# An antibody Fv modelled against a RelE/ParE family toxin

The starting design is an antibody Fv whose heavy chain (HC) and light chain (LC) sit across a largely helical surface of the target, a RelE/ParE family toxin from a type II toxin-antitoxin system of Campylobacterales. All structures and outcomes described here are computed predictions, and none comes from an experiment.

Target sequence: MTDYVLEFHPSALKELKKLDNQIQNFVIISIEIFINSYSVEYENEMVKSSKIKKLKGKWQGFFRLRLRNYRVIYEKIDNKLVIHIVRIAHRKEVY

Starting design: VH: QVQLVESGGGVVQPGRSLRLSCAASGFTDSNYYMHWVRQAPGKGLEWVALINVARGSQYYADSVKGRFTISRDNSKNTVYLQVNTLRAEDTALYYCARSGKGKRSPVLSLGYYWGQGTLVTVSS VL: QSVLTQPPSVSAAPGQMVTISCSGSSSNIGVLGVSWYQHLPGTAPKLLIYDNNKRPSGIPDRFSGSKSGTSVTLGITGLQTGDEADYYCGTYDYSLDALVFGGGTKLTVL

Predicted starting complex, target first:
């Protein structure tokens, strides 16, 4: 019976608040579904299907979750079962 | 005892609007998901929308996105579905369904409690 | 067409056993919990099974659920005429970002 805690980095919260209300709601609900369903098997399957990408380089230890046209970068804080959201961005920000 | 009572259905012409209500009682929980699920004549169940009543977060099926709006009034323990720009294919019996305890996968147990439904008929 | 496939109908005599299948994929049943609902037309749907094999309070143990790979099965033993209903599986699909139901299975008793 393990519940993950959702936390937002201040910069991710600012990015979230800039989105249209309907998109904010979609992103929040999608993250809640992901957290409430989280297991290592679930995450691994989403990596295999490219719904999640394990990031490399200076982002090592971070993950990128794809939510339709949006990307959510998060990390897991091991011993507290915390999902820490650090970025939320549209895949085509310059567009 | 948990009870959900839908209302607000009726017969309307295409392009018109209705507001459906789901009045909830019999529990003290203030943080749960309410879903709308519909069933067209001769068809199966179709998920329509959800709202987290504590946070107000909402999400919609693609078939109704942009036309339907889910909302809530927590002082009345009531969730609403505003159904705009109605089409013939929106004809259905509309149920509200409340999530259970909310541990692992509360969204997946969307309908721990169900109402009896309210009928929307879109007819010219 | 749902991404969850159920047989359109099944039948058996009172006292017998029946199973109802629900086939999905690795983006839904393969990694997520599945619920089963009983629906007698004219009444509210009723949760029978959640999280693949758990029964809510008040559901008799002659209803059971199991999961194998990307499929789940509802088992009903000791069939009664009151079990005649439509049965739906439901879960979330992370590829569609949507809640999905199977097409339903009509159970006829006799």
């Amino acid at each position: 019976m393990t519940d993950y805690v959702l936390e937002f980095h201040p910069s991710a919260l600012k990015e979230l608040k800039k989105l249209d209300n309907q998109i904010q709601n979609f992103v929040i609900i999608s993250i809640e579904i992901f957290i409430n369903s989280y297991s290592v098997e679930y995450e691994n399957e989403m990596v295999k299907s490219s719904k999640i990408k394990k990031l490399k380089g200076k982002w090592q230890g971070f993950f990128r979750l794809r939510l339709r046209n949006y990307r959510v970068i998060y990390e897991k804080i091991d011993n507290k079962l915390v999902i820490h959201i650090v970025r939320i961005a549209h895949r085509k920000e310059v567009y | 005892q948990v009870q959900l009572v839908e209302s607000g259905g009726g017969v309307v012409q295409p392009g018109r609007s209705l507001r459906l209500s789901c009045a909830a009682s019999g529990f003290t929980d203030s943080n749960y998901y309410m879903h709308w699920v519909r069933q067209a004549p001769g068809k199966g169940l179709e998920w329509v929308a959800l709202i987290n009543v504590a946070r107000g977060s909402q999400y919609y099926a693609d078939s109704v996105k942009g036309r339907f709006t889910i909302s809530r009034d927590n002082s009345k323990n009531t969730v609403y579905l505003q159904v705009n720009t109605l089409r013939a294919e929106d004809t259905a019996l509309y149920y509200c369904a409340r999530s259970g305890k909310g541990k692992r996968s509360p969204v997946l147990s969307l309908g721990y409690y169900w109402g009896q439904g309210t009928l929307v008929t879109v007819s010219s | 067409q749902s991404v969850l496939t159920q047989p359109p109908s099944v039948s058996a005599a009172p006292g017998q056993m029946v199973t109802i299948s629900c086939s999905g994929s690795s983006s839904n049943i393969g990694v997520l919990g599945v619920s089963w609902y009983q629906h007698l037309p004219g009444t509210a749907p009723k949760l029978l099974i959640y999280d693949n094999n758990k029964r809510p309070s008040g559901i008799p143990d002659r209803f059971s659920g199991s999961k194998s790979g990307t499929s789940v099965t509802l088992g009903i033993t000791g069939l009664q005429t009151g079990d005649e209903a439509d049965y739906y599986c439901g879960t979330y699909d992370y590829s569609l970002d949507a809640l999905v139901f199977g097409g339903g299975t009509k159970l006829t008793v006799l």

Numbering is sequential along each chain, and residues without an HC or LC prefix belong to the target. HC Y33 and HC R55 meet E32 with a hydrogen bond and a salt bridge, while HC L50, HC Y59, HC V107 and LC Y92 cover the hydrophobic pair I29 and I33. CDR-L1 and CDR-L3 lie against Y42 and E45. Further salt bridges join HC K103 to D3, HC D62 to R68 and LC D97 to K51. This design is the first baseline, the running best against which each trial is judged.

1. HC S105Y, HC L108S and LC V31I together are predicted to be damaging. In the baseline, the two CDR-H3 residues only graze S37, and LC V31 rests against Y42 and E45. The variant cannot be placed reliably, so its contacts offer no explanation.

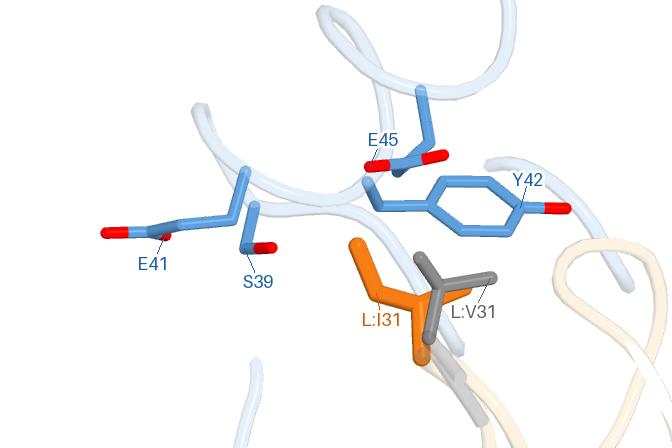
LC V31I near S39, E41, Y42 and E45, with the old side chain gray, the new one orange and target residues blue. The close-ups each come from a single predicted structure, whose polar contacts are dashed; a bond that most other predictions lack is treated as absent in the text.

2. With HC Y33N and LC S26H, the design is much less likely to bind, by the model. The original residues hydrogen-bond to E32 and E45 respectively, and the variant has no dependable pose. Asparagine may be too short to stand in for tyrosine, though either swap could be responsible.

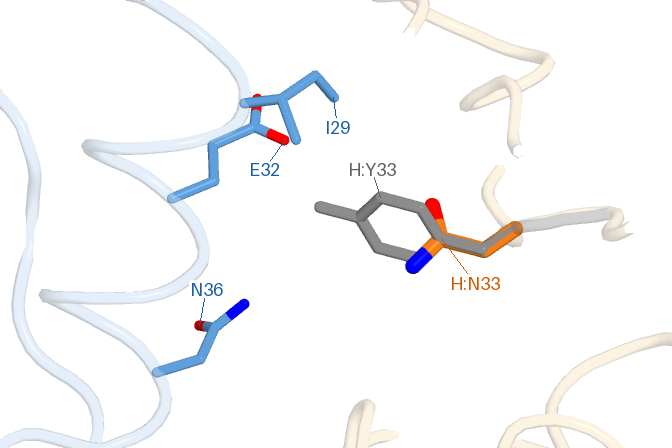
HC Y33N, overlaid on the earlier pose, near I29, E32 and N36.

3. Pairing HC P106L with LC Y94F is predicted to be advantageous. In CDR-H3, a proline that skimmed N36 becomes a leucine lying against I33, plausibly burying more hydrophobic surface. In CDR-L3, phenylalanine keeps the ring's contacts with Y42, E45, M46 and K51, but the hydrogen bonds to S49 and K51 go. Elsewhere, HC R104 gains bonds to T2 and D3, while HC Y59 and HC D62 release R68. Both swaps enter the baseline.

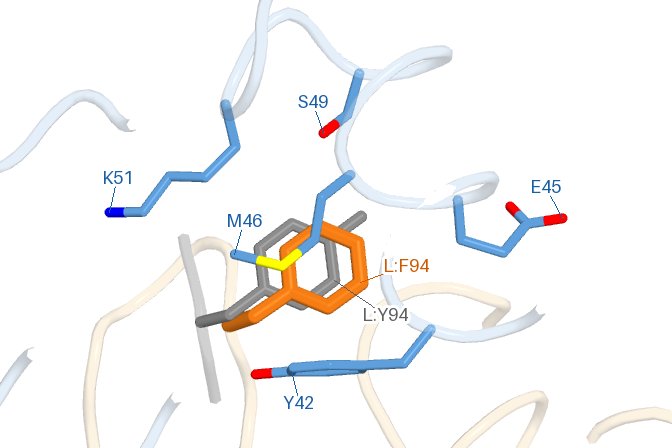
LC Y94F among Y42, E45, M46, S49 and K51.

4. HC G56T with LC Y92V is predicted to be severely damaging. The CDR-H2 glycine lies at the edge of N25, and the CDR-L3 tyrosine covers I33. No reliable pose emerges; valine may leave I33 exposed, or threonine may strain a loop shaped around glycine.

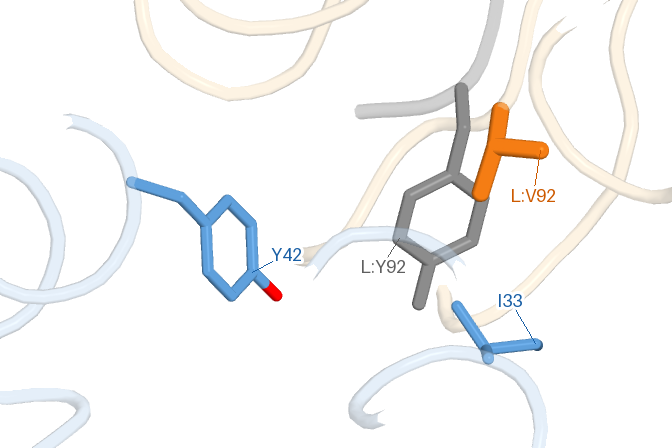
LC Y92V beside I33 and Y42.

5. The model makes binding far less likely after HC Y59T and HC R104Y. In the baseline, HC Y59 spans F26, I29 and I33, while HC R104 pairs with D3 and bonds to the backbone of T2 and N36. The variant's placement is uncertain, but losing both a broad ring and a positive charge is a plausible cause.

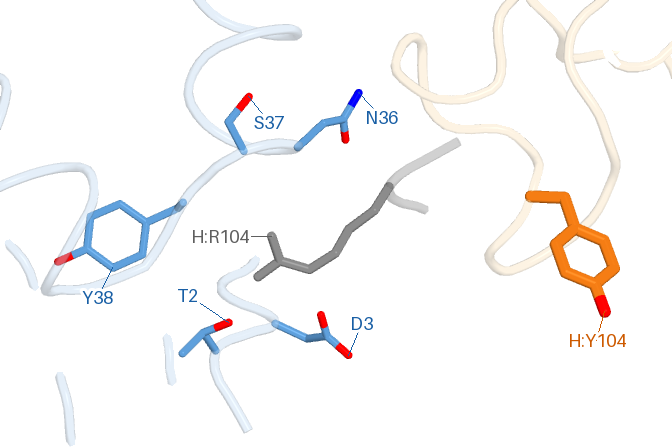
HC R104Y, overlaid on the earlier pose, near T2, D3 and N36.

6. Three CDR-H3 swaps, HC R104K, HC V107I and HC L108Q, make the design more likely to bind, by the model. Lysine keeps the backbone bond to N36 and touches M1, while HC K103 takes over the salt bridge to D3. Isoleucine meets I33 and S37 more lightly than valine did, and HC position 108 has no lasting contact in either form. These contacts do not clearly explain the gain. All three swaps are carried forward.

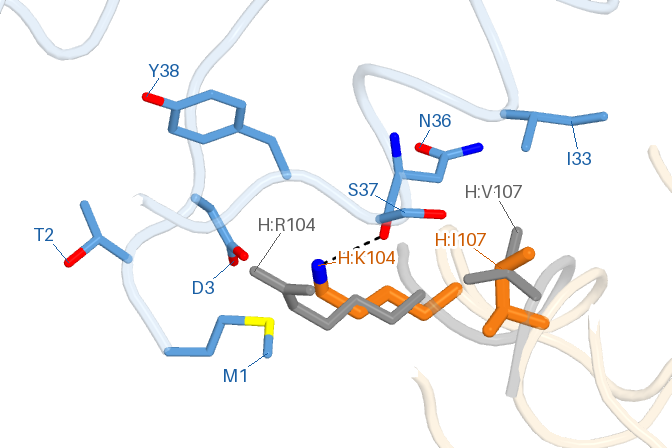
HC R104K and HC V107I with M1, D3, I33, N36 and S37.

7. Combining HC Y33L and LC Y92M is predicted to be highly damaging. The tyrosines that engage E32 and I33 both become nonaromatic, and the model finds no convincing pose. Their flat, rigid rings may provide a fit that the replacements cannot.

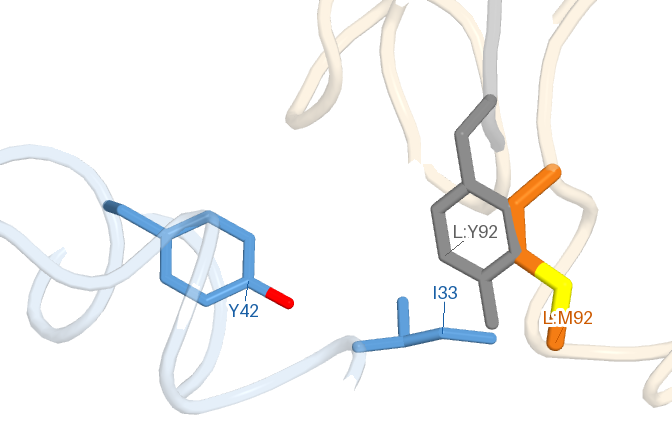
LC Y92M next to I33 and Y42.

8. LC V31T, LC F94Y and LC D97E leave the design less likely to bind, by the model. Threonine still meets Y42 and E45, and glutamate preserves the salt bridge to K51. However, the restored tyrosine does not rest on K51, and LC S26 eases away from E45, suggesting a looser light-chain fit.

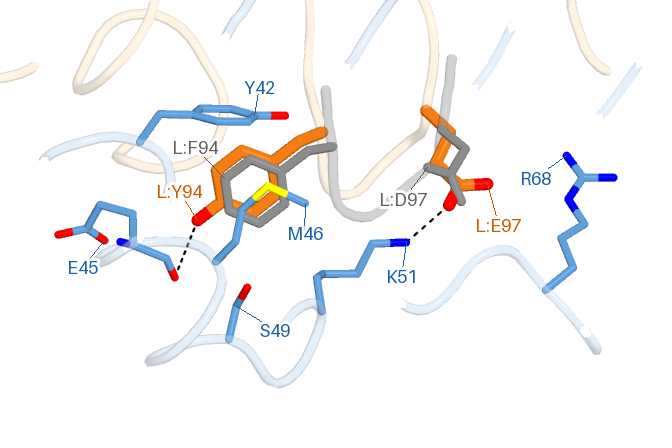
LC F94Y and LC D97E with Y42, E45, M46 and K51.

9. HC Y33F with HC K104R is predicted to be tolerated, with no clear gain or loss. Phenylalanine trades the hydrogen bond to E32 for contact with I29. Arginine takes D3 from HC K103 and bonds to the backbone of Y38 instead of N36. These exchanges may balance, and the baseline is unchanged.

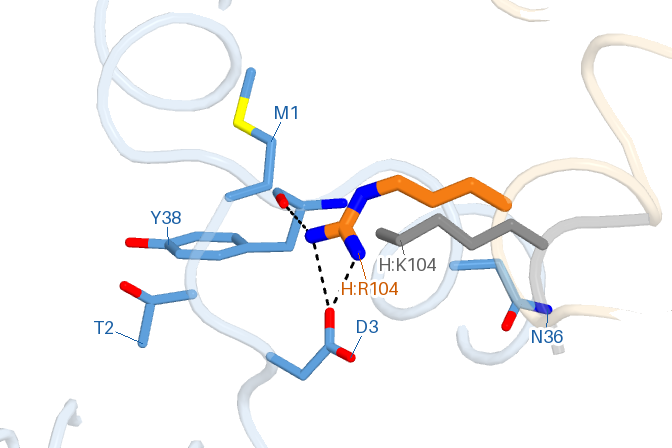
HC K104R near M1, D3, N36 and Y38.

10. After LC L96I and LC D97E, the design is far more likely to bind, by the model. LC position 96 makes no steady target contact before or after, and the longer acid keeps the salt bridge to K51. New hydrogen bonds appear elsewhere, from HC S57 to E32, HC Q58 to N25 and HC K104 to Y38, although HC K103 leaves D3 and HC Y59 leaves F26. The CDR-L3 swaps may adjust how the whole Fv sits, but LC D97E also featured in trial 8 and cannot take the credit alone. Both join the baseline.

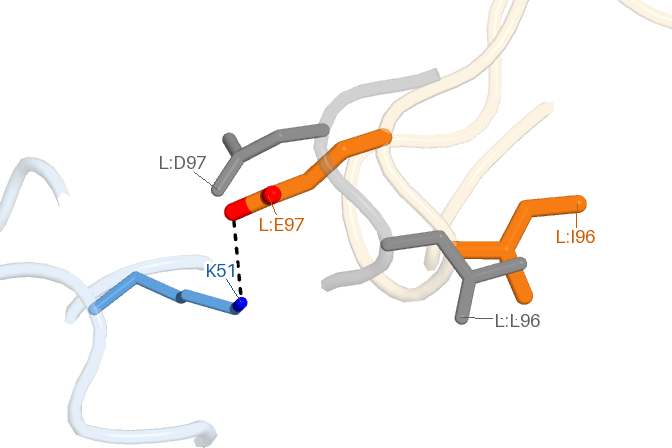
LC D97E and LC L96I shown with K51.

11. HC R55F, LC V31T and LC S95L are predicted to be strongly damaging. Phenylalanine abandons the salt bridge to E32, threonine loses touch with E41, and leucine settles against S49 where serine brushed K51. HC N52 also loses its hydrogen bond to E32, so poorer pairing of that carboxylate probably contributes.

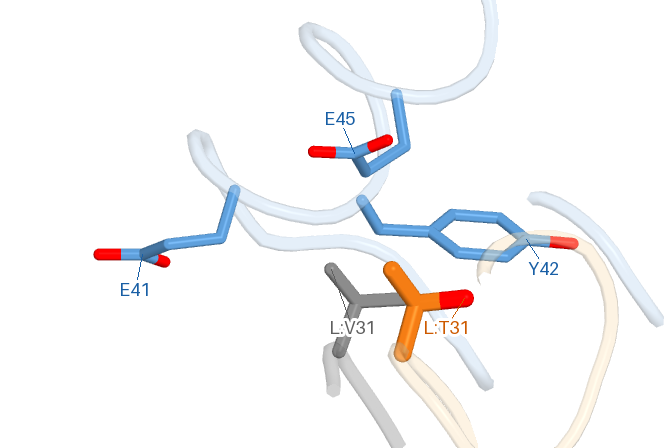
LC V31T beside E41, Y42 and E45.

12. Modelled binding becomes much less likely with HC K104R and LC V31Y. Arginine stays at N36 but lacks the lysine's bonds to D3 and Y38, while tyrosine meets E41, Y42 and E45 just as valine did. Because HC K104R was tolerated in trial 9, the bulkier CDR-L1 residue is suspect, although the baseline has since changed.

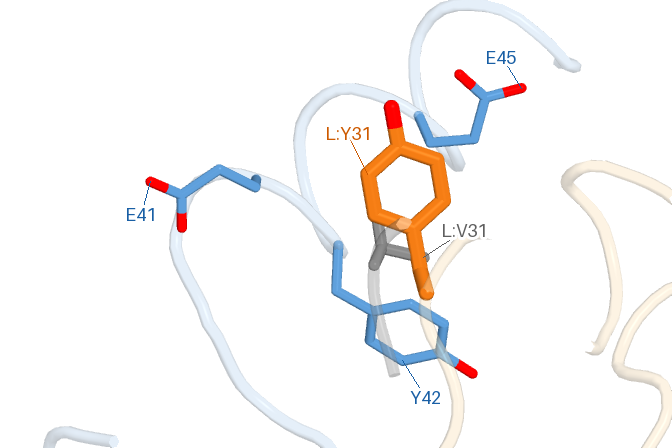
LC V31Y beside E41, Y42 and E45.

13. HC R55K, HC S57K and HC I107R are together predicted to be very damaging. In the baseline, the two CDR-H2 residues bond to E32, and HC I107 touches N36. The variant has no trustworthy pose; one possibility is that a long, charged lysine fits poorly where serine lay against I29.

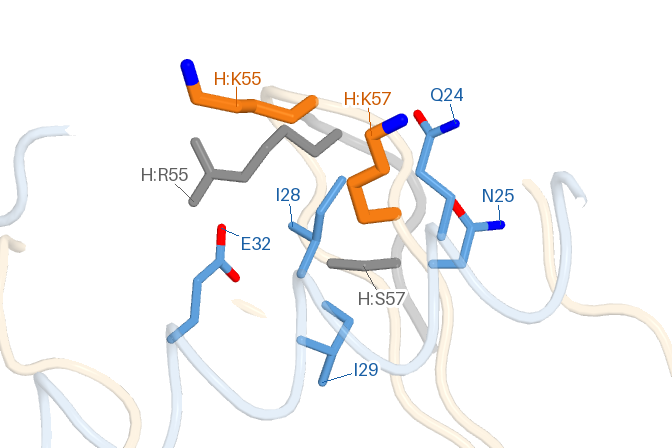
HC S57K and HC R55K near N25, I28, I29 and E32.

14. HC Y33L plus HC I107R makes binding far less likely, by the model. Leucine cannot hydrogen-bond to E32 and scarcely reaches I29. Arginine retains contact with N36, but HC K104 loses its salt bridge to D3 and HC L106 its backbone bond to N36, which suggests a disturbed CDR-H3.

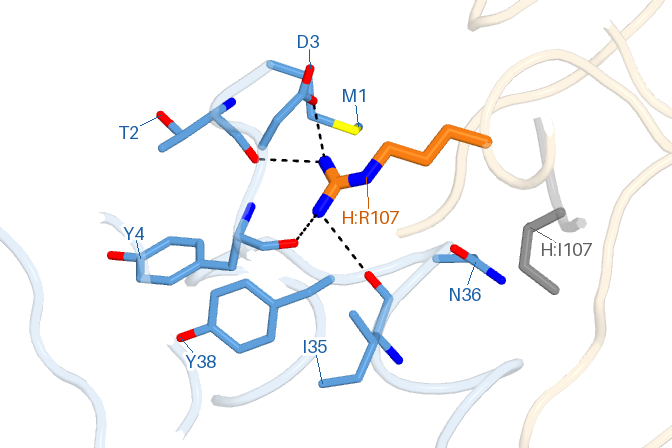
HC I107R near D3, N36 and Y38, with the old binder overlaid on the new pose.

15. The swaps HC S30D, HC S99T and LC G33P are predicted to be damaging. None of these loop positions holds a persistent target contact, before or after. Even so, hydrogen bonds from HC N52, HC Q58 and HC K104 disappear as some packing is gained, pointing to an indirect effect on loop shape.

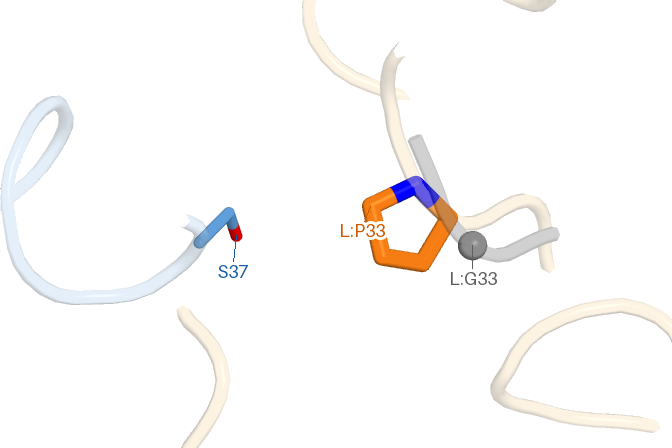
LC G33P shown with S37.

16. With HC Y33P and HC I107R, the model rates binding much less likely. The Fv adopts a different pose, in which proline just reaches E7 and arginine pairs with E32, the lost tyrosine's partner, instead of touching N36. The new salt bridge apparently cannot make up for the rearrangement.

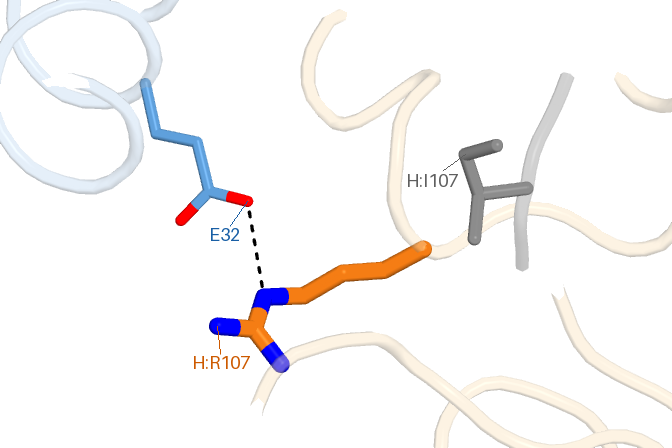
HC I107R and E32, with the old binder overlaid on the new pose.

17. HC L50T with HC I107L is predicted to be severely damaging. The smaller, polar threonine nearly loses I29, and the new leucine contacts I33 and S37 rather than N36. Hydrogen bonds from HC N52 and HC Q58 also go. Uncovering I29 and shifting CDR-H3 could each contribute.

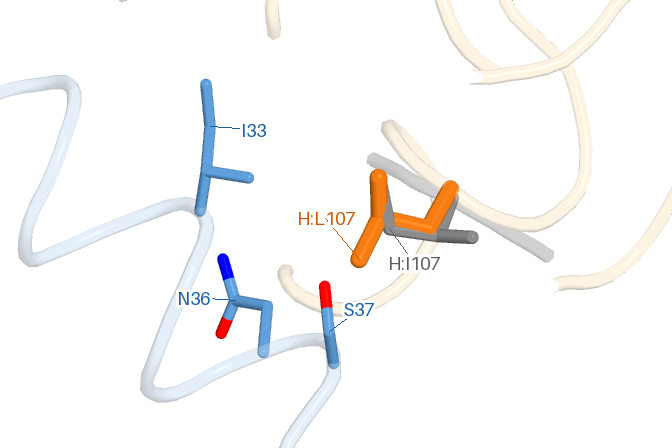
HC I107L among I33, N36 and S37.

The best design is the baseline set in trial 10, which is predicted to be far more likely to bind than the start and has a confidently modelled interface. It carries HC R104K, HC P106L, HC V107I, HC L108Q, LC Y94F, LC L96I and LC D97E.

Final design: VH: QVQLVESGGGVVQPGRSLRLSCAASGFTDSNYYMHWVRQAPGKGLEWVALINVARGSQYYADSVKGRFTISRDNSKNTVYLQVNTLRAEDTALYYCARSGKGKKSLIQSLGYYWGQGTLVTVSS VL: QSVLTQPPSVSAAPGQMVTISCSGSSSNIGVLGVSWYQHLPGTAPKLLIYDNNKRPSGIPDRFSGSKSGTSVTLGITGLQTGDEADYYCGTYDFSIEALVFGGGTKLTVL

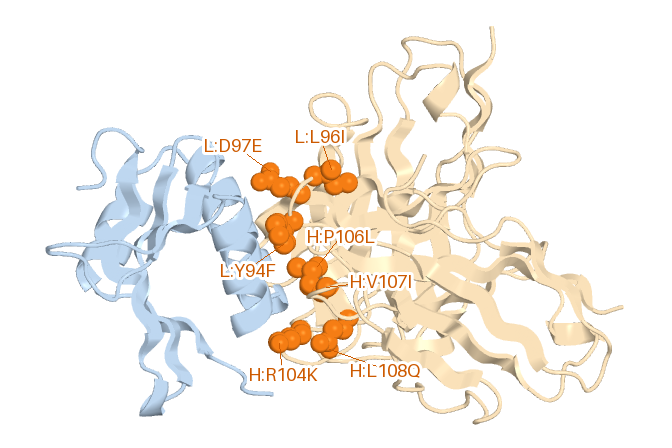
The final complex, with the target pale blue, the binder pale orange and side chains that differ from the start as orange spheres.

Because every trial combines swaps, preferences at single positions remain inferences. The predictions favor surrounding E32 with a positive charge and hydrogen-bond donors, supplied by HC R55, HC Y33, HC N52 and HC S57. Beside that polar centre, they favor substantial hydrophobic or aromatic side chains over I29 and I33, namely HC L50, HC Y59, HC L106 and LC Y92. On one flank, a basic residue at HC position 104 suits D3 and the nearby backbone, with HC I107 against N36. On the other, compact LC V31 and aromatic LC F94 suit the surface around Y42, and an acid at LC position 97 complements K51. The predictions disfavor designs that lose the ring at HC position 33, where the hydroxyl seems more dispensable, or that give up HC R55, thin the cover over I29 and I33, put arginine at HC position 107 or enlarge LC V31.